# Nanobody design review: minor tail protein

Target, minor tail protein: MTVTVTVIVLEEGVRRELEFTGIMSNGVEFNPKTGTLTLWEEKGKLLNSRWVVPFVSHYNVTDELQW

Starting nanobody, numbered sequentially like the target: EVQLVESGGGVVQPGGSLRLSCAASGFTFSKSPLYWYRQAAGIERELIASINRGGGTVYVKSVKGRFTISRDNSENTMYLQMNSLRAEDTGLYYCAKDEYDDEDGEYYVFVDIKYWGQGTLVTVSS

Here is the predicted structure of the unmutated complex.
């Protein structure tokens, strides 16, 4: 089961909004100490495929269907 | 040694579609995350989409649902399908690669780009 994660990044006053799909439903890890969001993909041929997103001010997780 | 060659740009009306291609050589294509950037007049290049080794994708919100990034490792080619084009999509579109191949499955959205193609111009005119 995968989720879509919408991420708002705020770096030095510049706001960017990003959207990641295919993220494991239990693969969203936020480190509030560093402001870093790690997003683990459902499929990673080389073990642990993941995105690392710094300067996260907000994120929202939406199920990618009933699955 | 690394070469990235974009193609597929052109003039299109608002609401139209274009498909960009980035032919790549000089590195192990299947192991490299790849990026599409664009540059409008008077603005710095901006990230619009990225695709990682495993086919995972990220988009900036302004193009999500309209643009689709994809890759074909057998042809060493990355694509950007652009639908529902708007005047603000006008610009020079670049494919891009950072310095490293992916060896551990960790992908960064904001990287220092080492290699750029020459760009292909997309013009959306009413």
């Amino acid at each position: 089961m995968t989720v879509t994660v919408t991420v708002i990044v705020l770096e030095e006053g510049v706001r960017r909004e990003l959207e990641f799909t295919g993220i494991m439903s239990n693969g969203v890890e936020f480190n509030p100490k560093t402001g870093t969001l790690t997003l683990w993909e459902e499929k990673g041929k080389l073990l642990n495929s993941r995105w690392v997103v710094p300067f996260v001010s907000h994120y929202n997780v939406t199920d990618e269907l009933q699955w | 040694e690394v070469q990235l060659v974009e193609s597929g740009g052109g003039v299109v009306q608002p609401g139209g579609s274009l498909r960009l291609s980035c032919a790549a050589s000089g590195f192990t294509f299947s192991k490299s995350p790849l990026y599409w950037y664009r540059q409008a007049a008077g603005i710095e290049r901006e990230l619009i989409a990225s695709i990682n080794r495993g086919g995972g994708t990220v988009y900036v919100k302004s193009v999500k649902g309209r643009f689709t990034i994809s890759r074909d490792n057998s042809e060493n080619t990355m694509y950007l399908q652009m639908n529902s084009l708007r005047a603000e999509d006008t610009g020079l579109y670049y494919c891009a690669k950072d310095e490293y191949d992916d060896e551990d499955g960790e992908y960064y959205v904001f990287v220092d780009i080492k290699y750029w193609g020459q760009g292909t111009l997309v013009t959306v005119s009413s």

All structures and binding effects described here were predicted by computation, and none was measured.

## Step 1: D102T/Y108F

Computed binding went down with D102T/Y108F in CDR3. Phe108 lay against target Val52 as the tyrosine had, while Thr102 gave up a marginal contact with target Leu46. Binder Val109 gained a backbone hydrogen bond to target Val52, but binder Asp104 lost its bond to target Arg50. Neither replacement could be blamed individually.

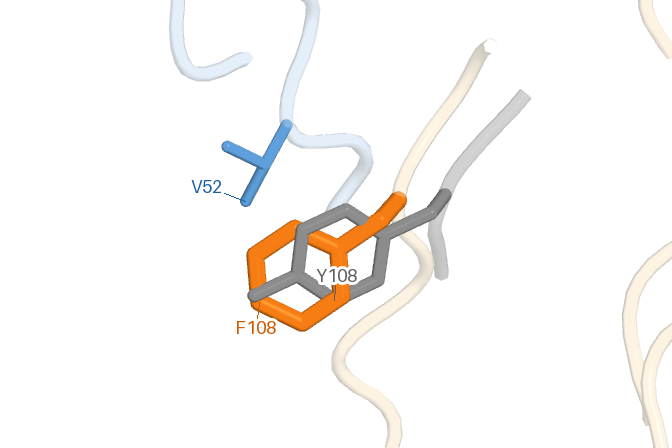
Y108F beside target Val52, with the old side chain gray, the new one orange and the target blue. These views use one predicted model apiece and draw its polar contacts as dashes; the discussion ignores those that don't recur across predictions.

## Step 2: N52L/G56K

The CDR2 pair N52L/G56K was strongly disfavored by the calculation, and no reliable complex emerged. Asn52 had hydrogen-bonded to target Glu41 and rested on target Trp51, and Gly56 had grazed both. Larger side chains may have crowded this spot.

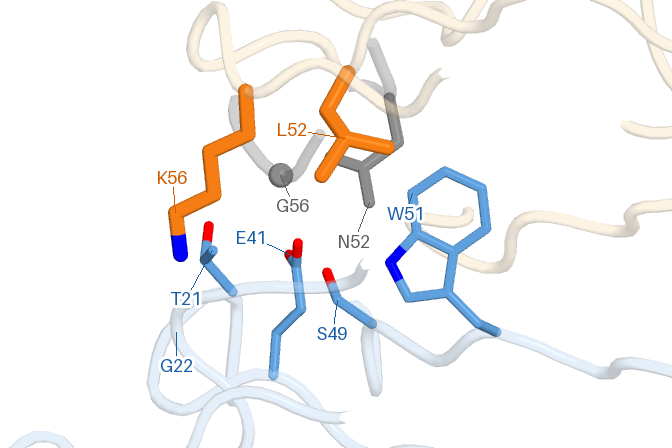
N52L/G56K near target Thr21, Glu41, Ser49 and Trp51.

## Step 3: P33L/N52S/G54D/F110L

P33L/N52S/G54D/F110L left computed binding about level and was not kept. Leu33 in CDR1 reached target Trp51, and Ser52 preserved the asparagine's contacts. Asp54 met target Lys45 and hydrogen-bonded to target Ser49, but brought negative charge close to target Glu41. Leu110 held target Val9 and Arg16 while losing Leu18 and Pro54. Gains and losses may have cancelled.

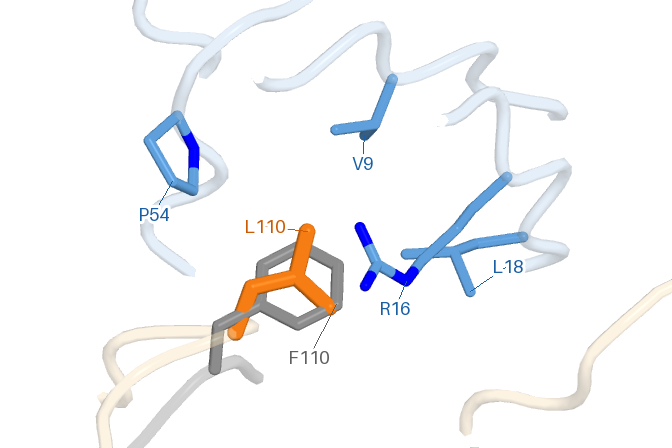
F110L among target Val9, Arg16, Leu18 and Pro54.

## Step 4: N52M/T57L/E106K/Y107I

The N52M/T57L/E106K/Y107I variant was predicted to bind worse. Lys106 replaced a salt bridge to target Arg50 with a like charge. Ile107 lost the tyrosine's packing on target Ser49 and Trp51 and its backbone bonds to target Arg50 and Val52. Met52 dropped the hydrogen bond to target Glu41. New CDR2 contacts, including a backbone bond from Leu57 to target Thr21, apparently did not compensate.

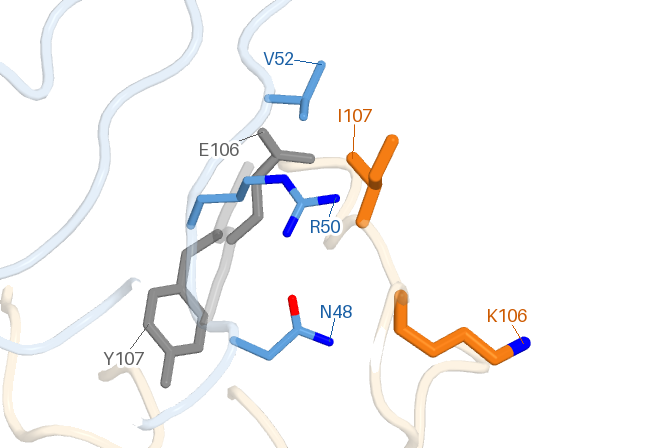
E106K/Y107I near target Asn48, Arg50 and Val52, with the old binder laid onto the new pose.

## Step 5: E106D/V109W

E106D/V109W was computed to be unfavorable, and its placement on the target was uncertain. Val109 had sat against target Phe20 and Trp51, where tryptophan may be too bulky. The shorter Asp106 may also have struggled to reach target Arg50.

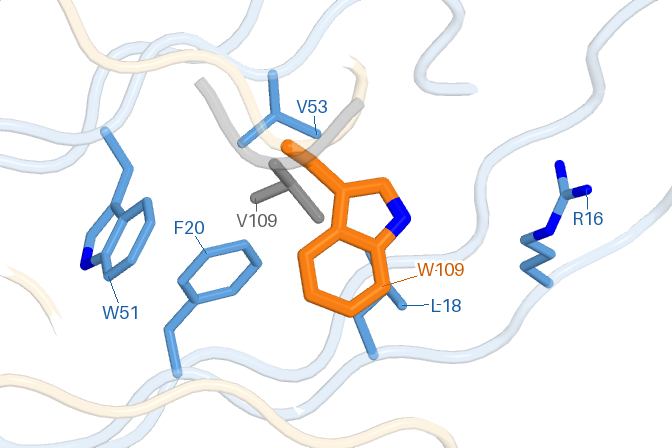
V109W near target Leu18, Phe20, Trp51 and Val53.

## Step 6: T57P

Computed binding went up with T57P, and this variant became the current lead. Like the threonine, Pro57 only skimmed target Glu19, Phe20, Thr21 and Trp51. Elsewhere, binder Val109 picked up target Leu18 and binder Phe110 left target Pro54. These shifts did not clearly explain the gain; proline may have steadied the CDR2 backbone.

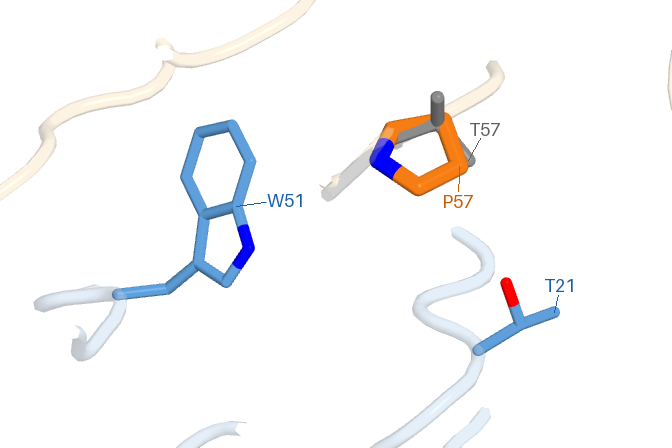
T57P beside target Thr21 and Trp51.

## Step 7: D104Y

The calculation disfavored D104Y. Both residues made the same backbone hydrogen bond to target Arg50, so the contacts offered no explanation. Losing a negative charge in the neighborhood of that arginine may have mattered.

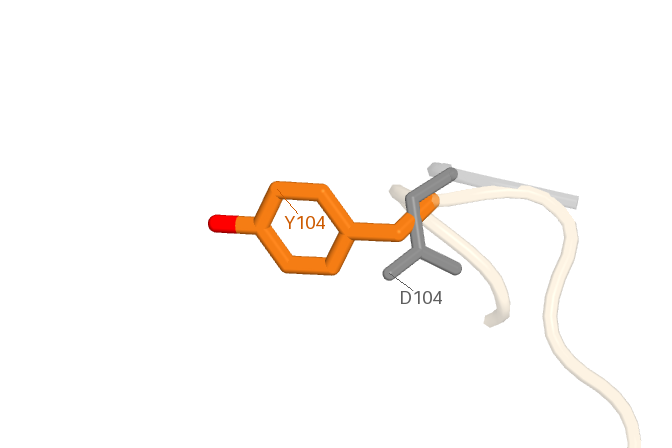
D104Y, with no target residue close enough to be drawn.

## Step 8: P57F/G105Y/Y108W/F110Y

Computed binding fell sharply with P57F/G105Y/Y108W/F110Y, which gave no dependable pose. The set removed the helpful proline and enlarged three CDR3 residues: Gly105, whose backbone had paired with target Arg50; Tyr108, on target Val52; and Phe110, on target Val9, Arg16 and Leu18. Their separate effects were unresolved.

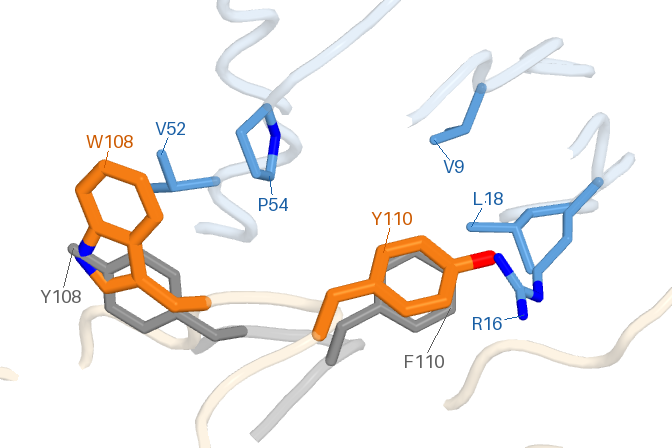
Y108W/F110Y near target Val9, Arg16, Leu18, Val52 and Pro54.

## Step 9: Y59K/D104W/Y107V/F110M

Y59K/D104W/Y107V/F110M was predicted to bind far worse and could not be placed reliably. Three aromatic residues left the interface together, including Tyr107, which had covered target Ser49 and Trp51. As in step 4, a smaller branched residue may have been a poor substitute for that ring.

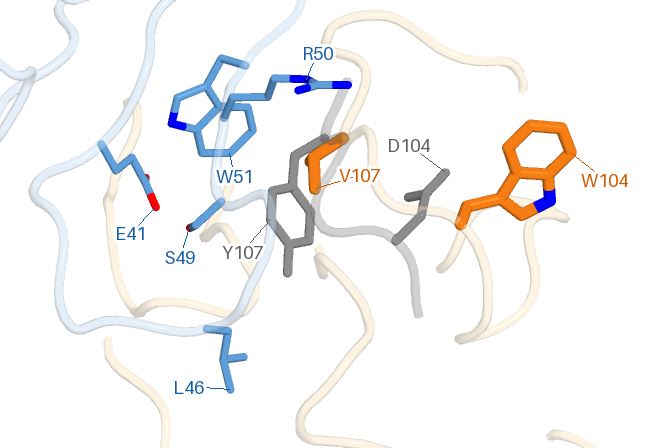
D104W/Y107V near target Ser49, Arg50 and Trp51.

## Step 10: P57I

P57I alone was computed to be strongly unfavorable. Ile57 brushed the same target residues as proline, while binder Val109 traded its contact with target Leu18 for a backbone bond to target Val52. So large a drop with so little change in contacts again suggested a role for backbone shape.

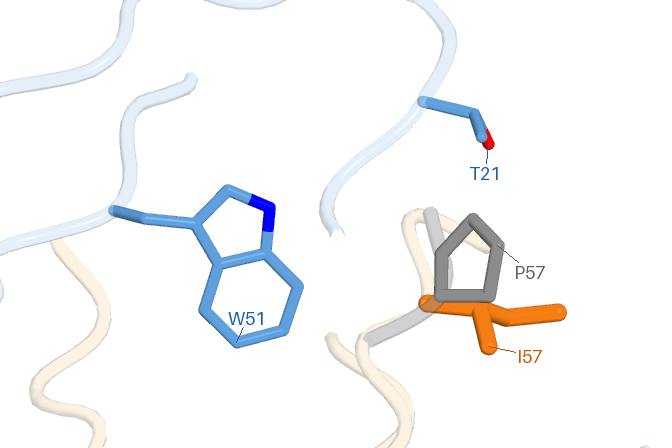
P57I beside target Thr21 and Trp51.

## Step 11: Y59R/E106S

With Y59R/E106S, computed binding went down steeply and the complex became uncertain. Tyr59 had paired with target Glu19 through its backbone, which arginine could in principle also do. Serine, however, could not supply the salt bridge to target Arg50, a plausible part of the loss.

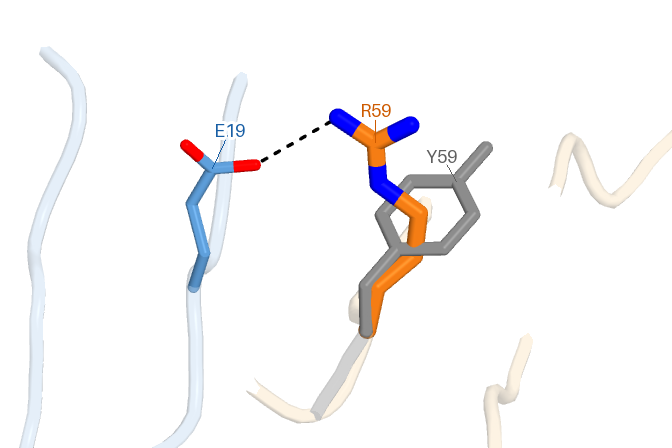
Y59R beside target Glu19.

## Step 12: G56V/G105S/Y108R/V109T

The calculation heavily disfavored G56V/G105S/Y108R/V109T and found no trustworthy binding mode. Two glycines gained side chains, and two packing residues became more polar. Of these, Val109 had touched target Leu18, Phe20 and Trp51, a nonpolar patch likely to suit a hydroxyl poorly.

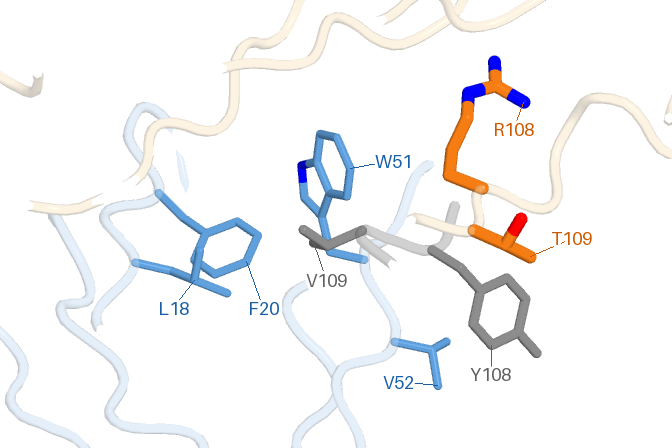
Y108R/V109T near target Leu18, Phe20, Trp51 and Val52, with the variant laid onto the earlier design's pose.

## Step 13: E106M/V109A

E106M/V109A was predicted to bind much worse, with no settled pose. Methionine removed the charge facing target Arg50, and alanine offered less surface to target Leu18, Phe20 and Trp51. Either or both could have been responsible.

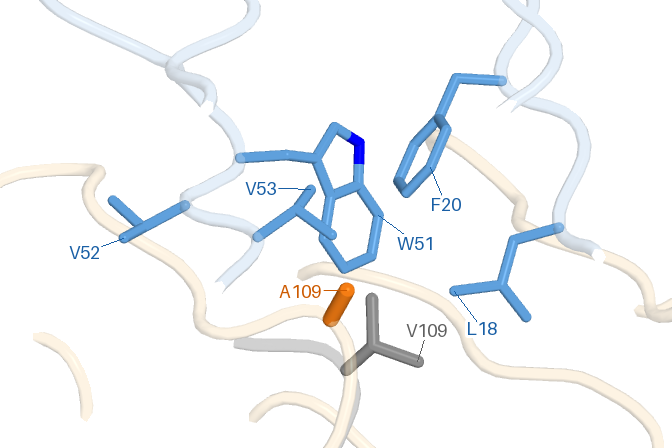
V109A near target Leu18, Phe20 and Trp51.

## Step 14: V109T

V109T by itself sent computed binding far down and left the pose unresolved. Threonine is close to valine in shape but exchanges a methyl for a hydroxyl, so the likely cost was burying a polar group against target Leu18, Phe20 and Trp51. This replacement could have sufficed for the loss in step 12.

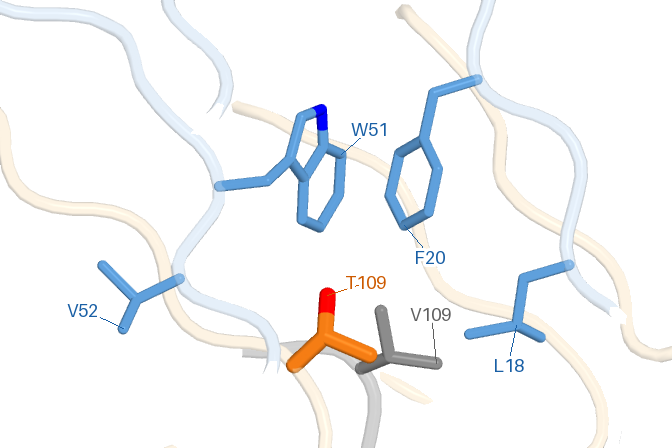
V109T near target Leu18, Phe20, Trp51 and Val52.

## Step 15: N52S/G54F

N52S/G54F was favored by the calculation and joined Pro57 in the current lead. Gly54 had scarcely reached the target, whereas Phe54 lay against target loop residues Lys43, Gly44, Leu47 and Ser49. Ser52 kept the hydrogen bond to target Glu41 and the contact with target Trp51. Binder Ser50 also met that tryptophan, while binder Arg53 left target Leu46. The added loop packing plausibly helped, though the replacements came together.

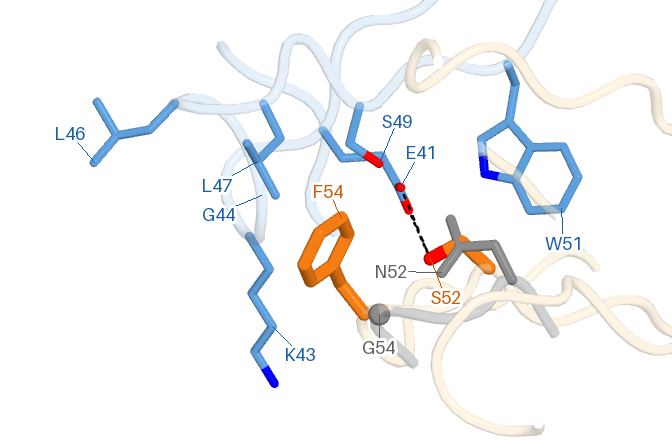
N52S/G54F near target Glu41, Lys43, Gly44, Leu47, Ser49 and Trp51.

## Step 16: P33L/G105S/Y108R/V109L

P33L/G105S/Y108R/V109L was predicted to bind better, and all four replacements were carried forward. Leu33 added packing on target Trp51. Leu109 stayed against target Phe20 and Trp51 and gained a backbone bond to target Val52, which Arg108 now hardly contacted. Ser105 kept its backbone bond to target Arg50 and reached target Ser49. Binder Tyr107 gained a hydrogen bond to that serine, and binder Phe110 regained target Pro54.

Fuller nonpolar cover of target Trp51 may have contributed. Ser105 and Arg108 had also appeared in step 12, a reminder that a disfavored set can contain tolerable replacements.

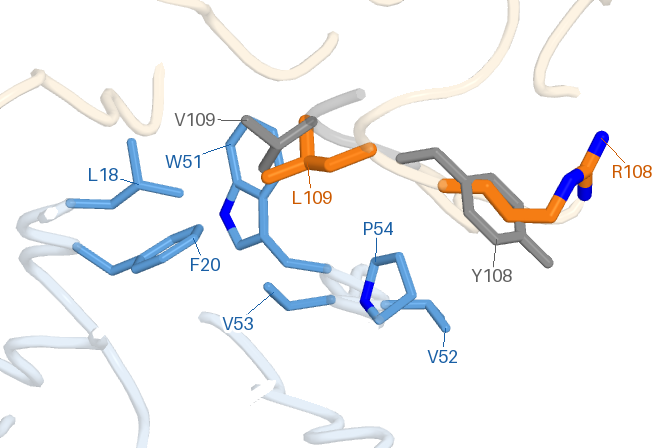
Y108R/V109L near target Leu18, Phe20, Trp51 and Val52.

## Step 17: F54Q

Computed binding dropped a long way with F54Q, so Phe54 stayed. Gln54 hydrogen-bonded to target Glu41 and touched target Leu46, but lost the ring's contacts with target Lys43, Gly44, Leu47 and Ser49. Broad packing on this loop appeared to be worth more than the added polar bond.

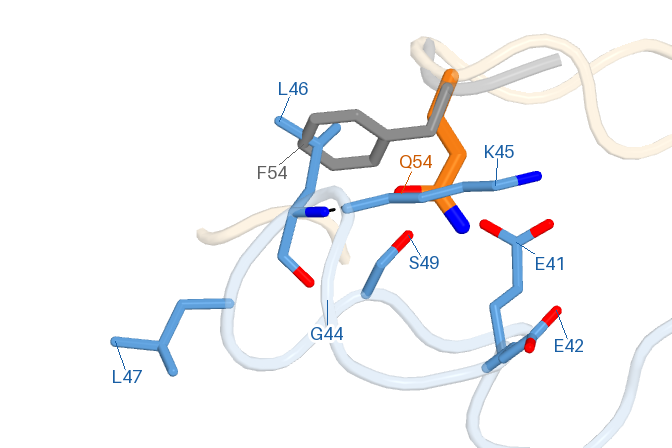
F54Q near target Glu41, Gly44, Leu46, Leu47 and Ser49.

## The final design and what the target wants

The best design came from step 16. It carried P33L/N52S/G54F/T57P/G105S/Y108R/V109L and was predicted to bind far better than the start, with a confidently modelled interface.

Final sequence: EVQLVESGGGVVQPGGSLRLSCAASGFTFSKSLLYWYRQAAGIERELIASISRFGGPVYVKSVKGRFTISRDNSENTMYLQMNSLRAEDTGLYYCAKDEYDDEDSEYRLFVDIKYWGQGTLVTVSS

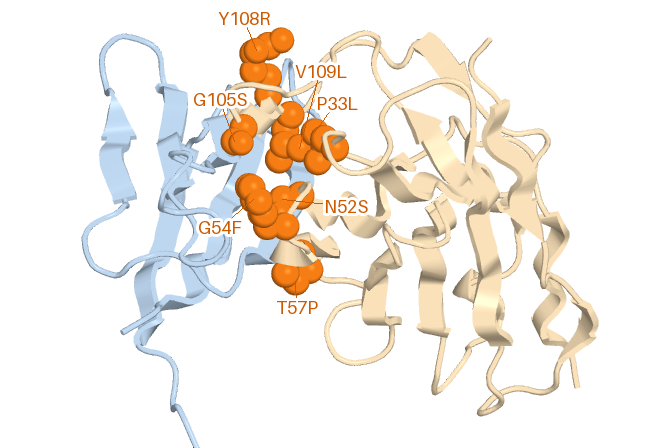
The whole final complex, with the target pale blue, the binder pale orange and side chains that differ from the start as orange spheres.

The predictions favored nonpolar cover for target Phe20 and Trp51, with valine or leucine at binder position 109 and Leu33 also reaching the tryptophan. In CDR2, they favored phenylalanine at 54 against the target loop, proline at 57, and a small hydrogen-bonding residue at 52 facing target Glu41.

The favored designs also paired backbones with two target strands: binder residues 105, 107 and 109 with target Arg50 and Val52, and binder Tyr59 and Lys61 with target Glu19 and Glu17. They retained the binder's aromatic Tyr107 over target Trp51 and Phe110 over target Val9, Arg16 and Leu18. In the final model, binder Glu106, Lys61 and Lys64 formed salt bridges with target Arg50, Glu17 and Glu19, respectively.

The predictions argued most directly against threonine at binder position 109, glutamine at 54, isoleucine at 57 and, less strongly, tyrosine at 104. Every set that replaced binder Gly56, Tyr59, Glu106 or Tyr107, put leucine or methionine at 52, or put alanine or tryptophan at 109 was also disfavored, although none of those replacements was tested alone.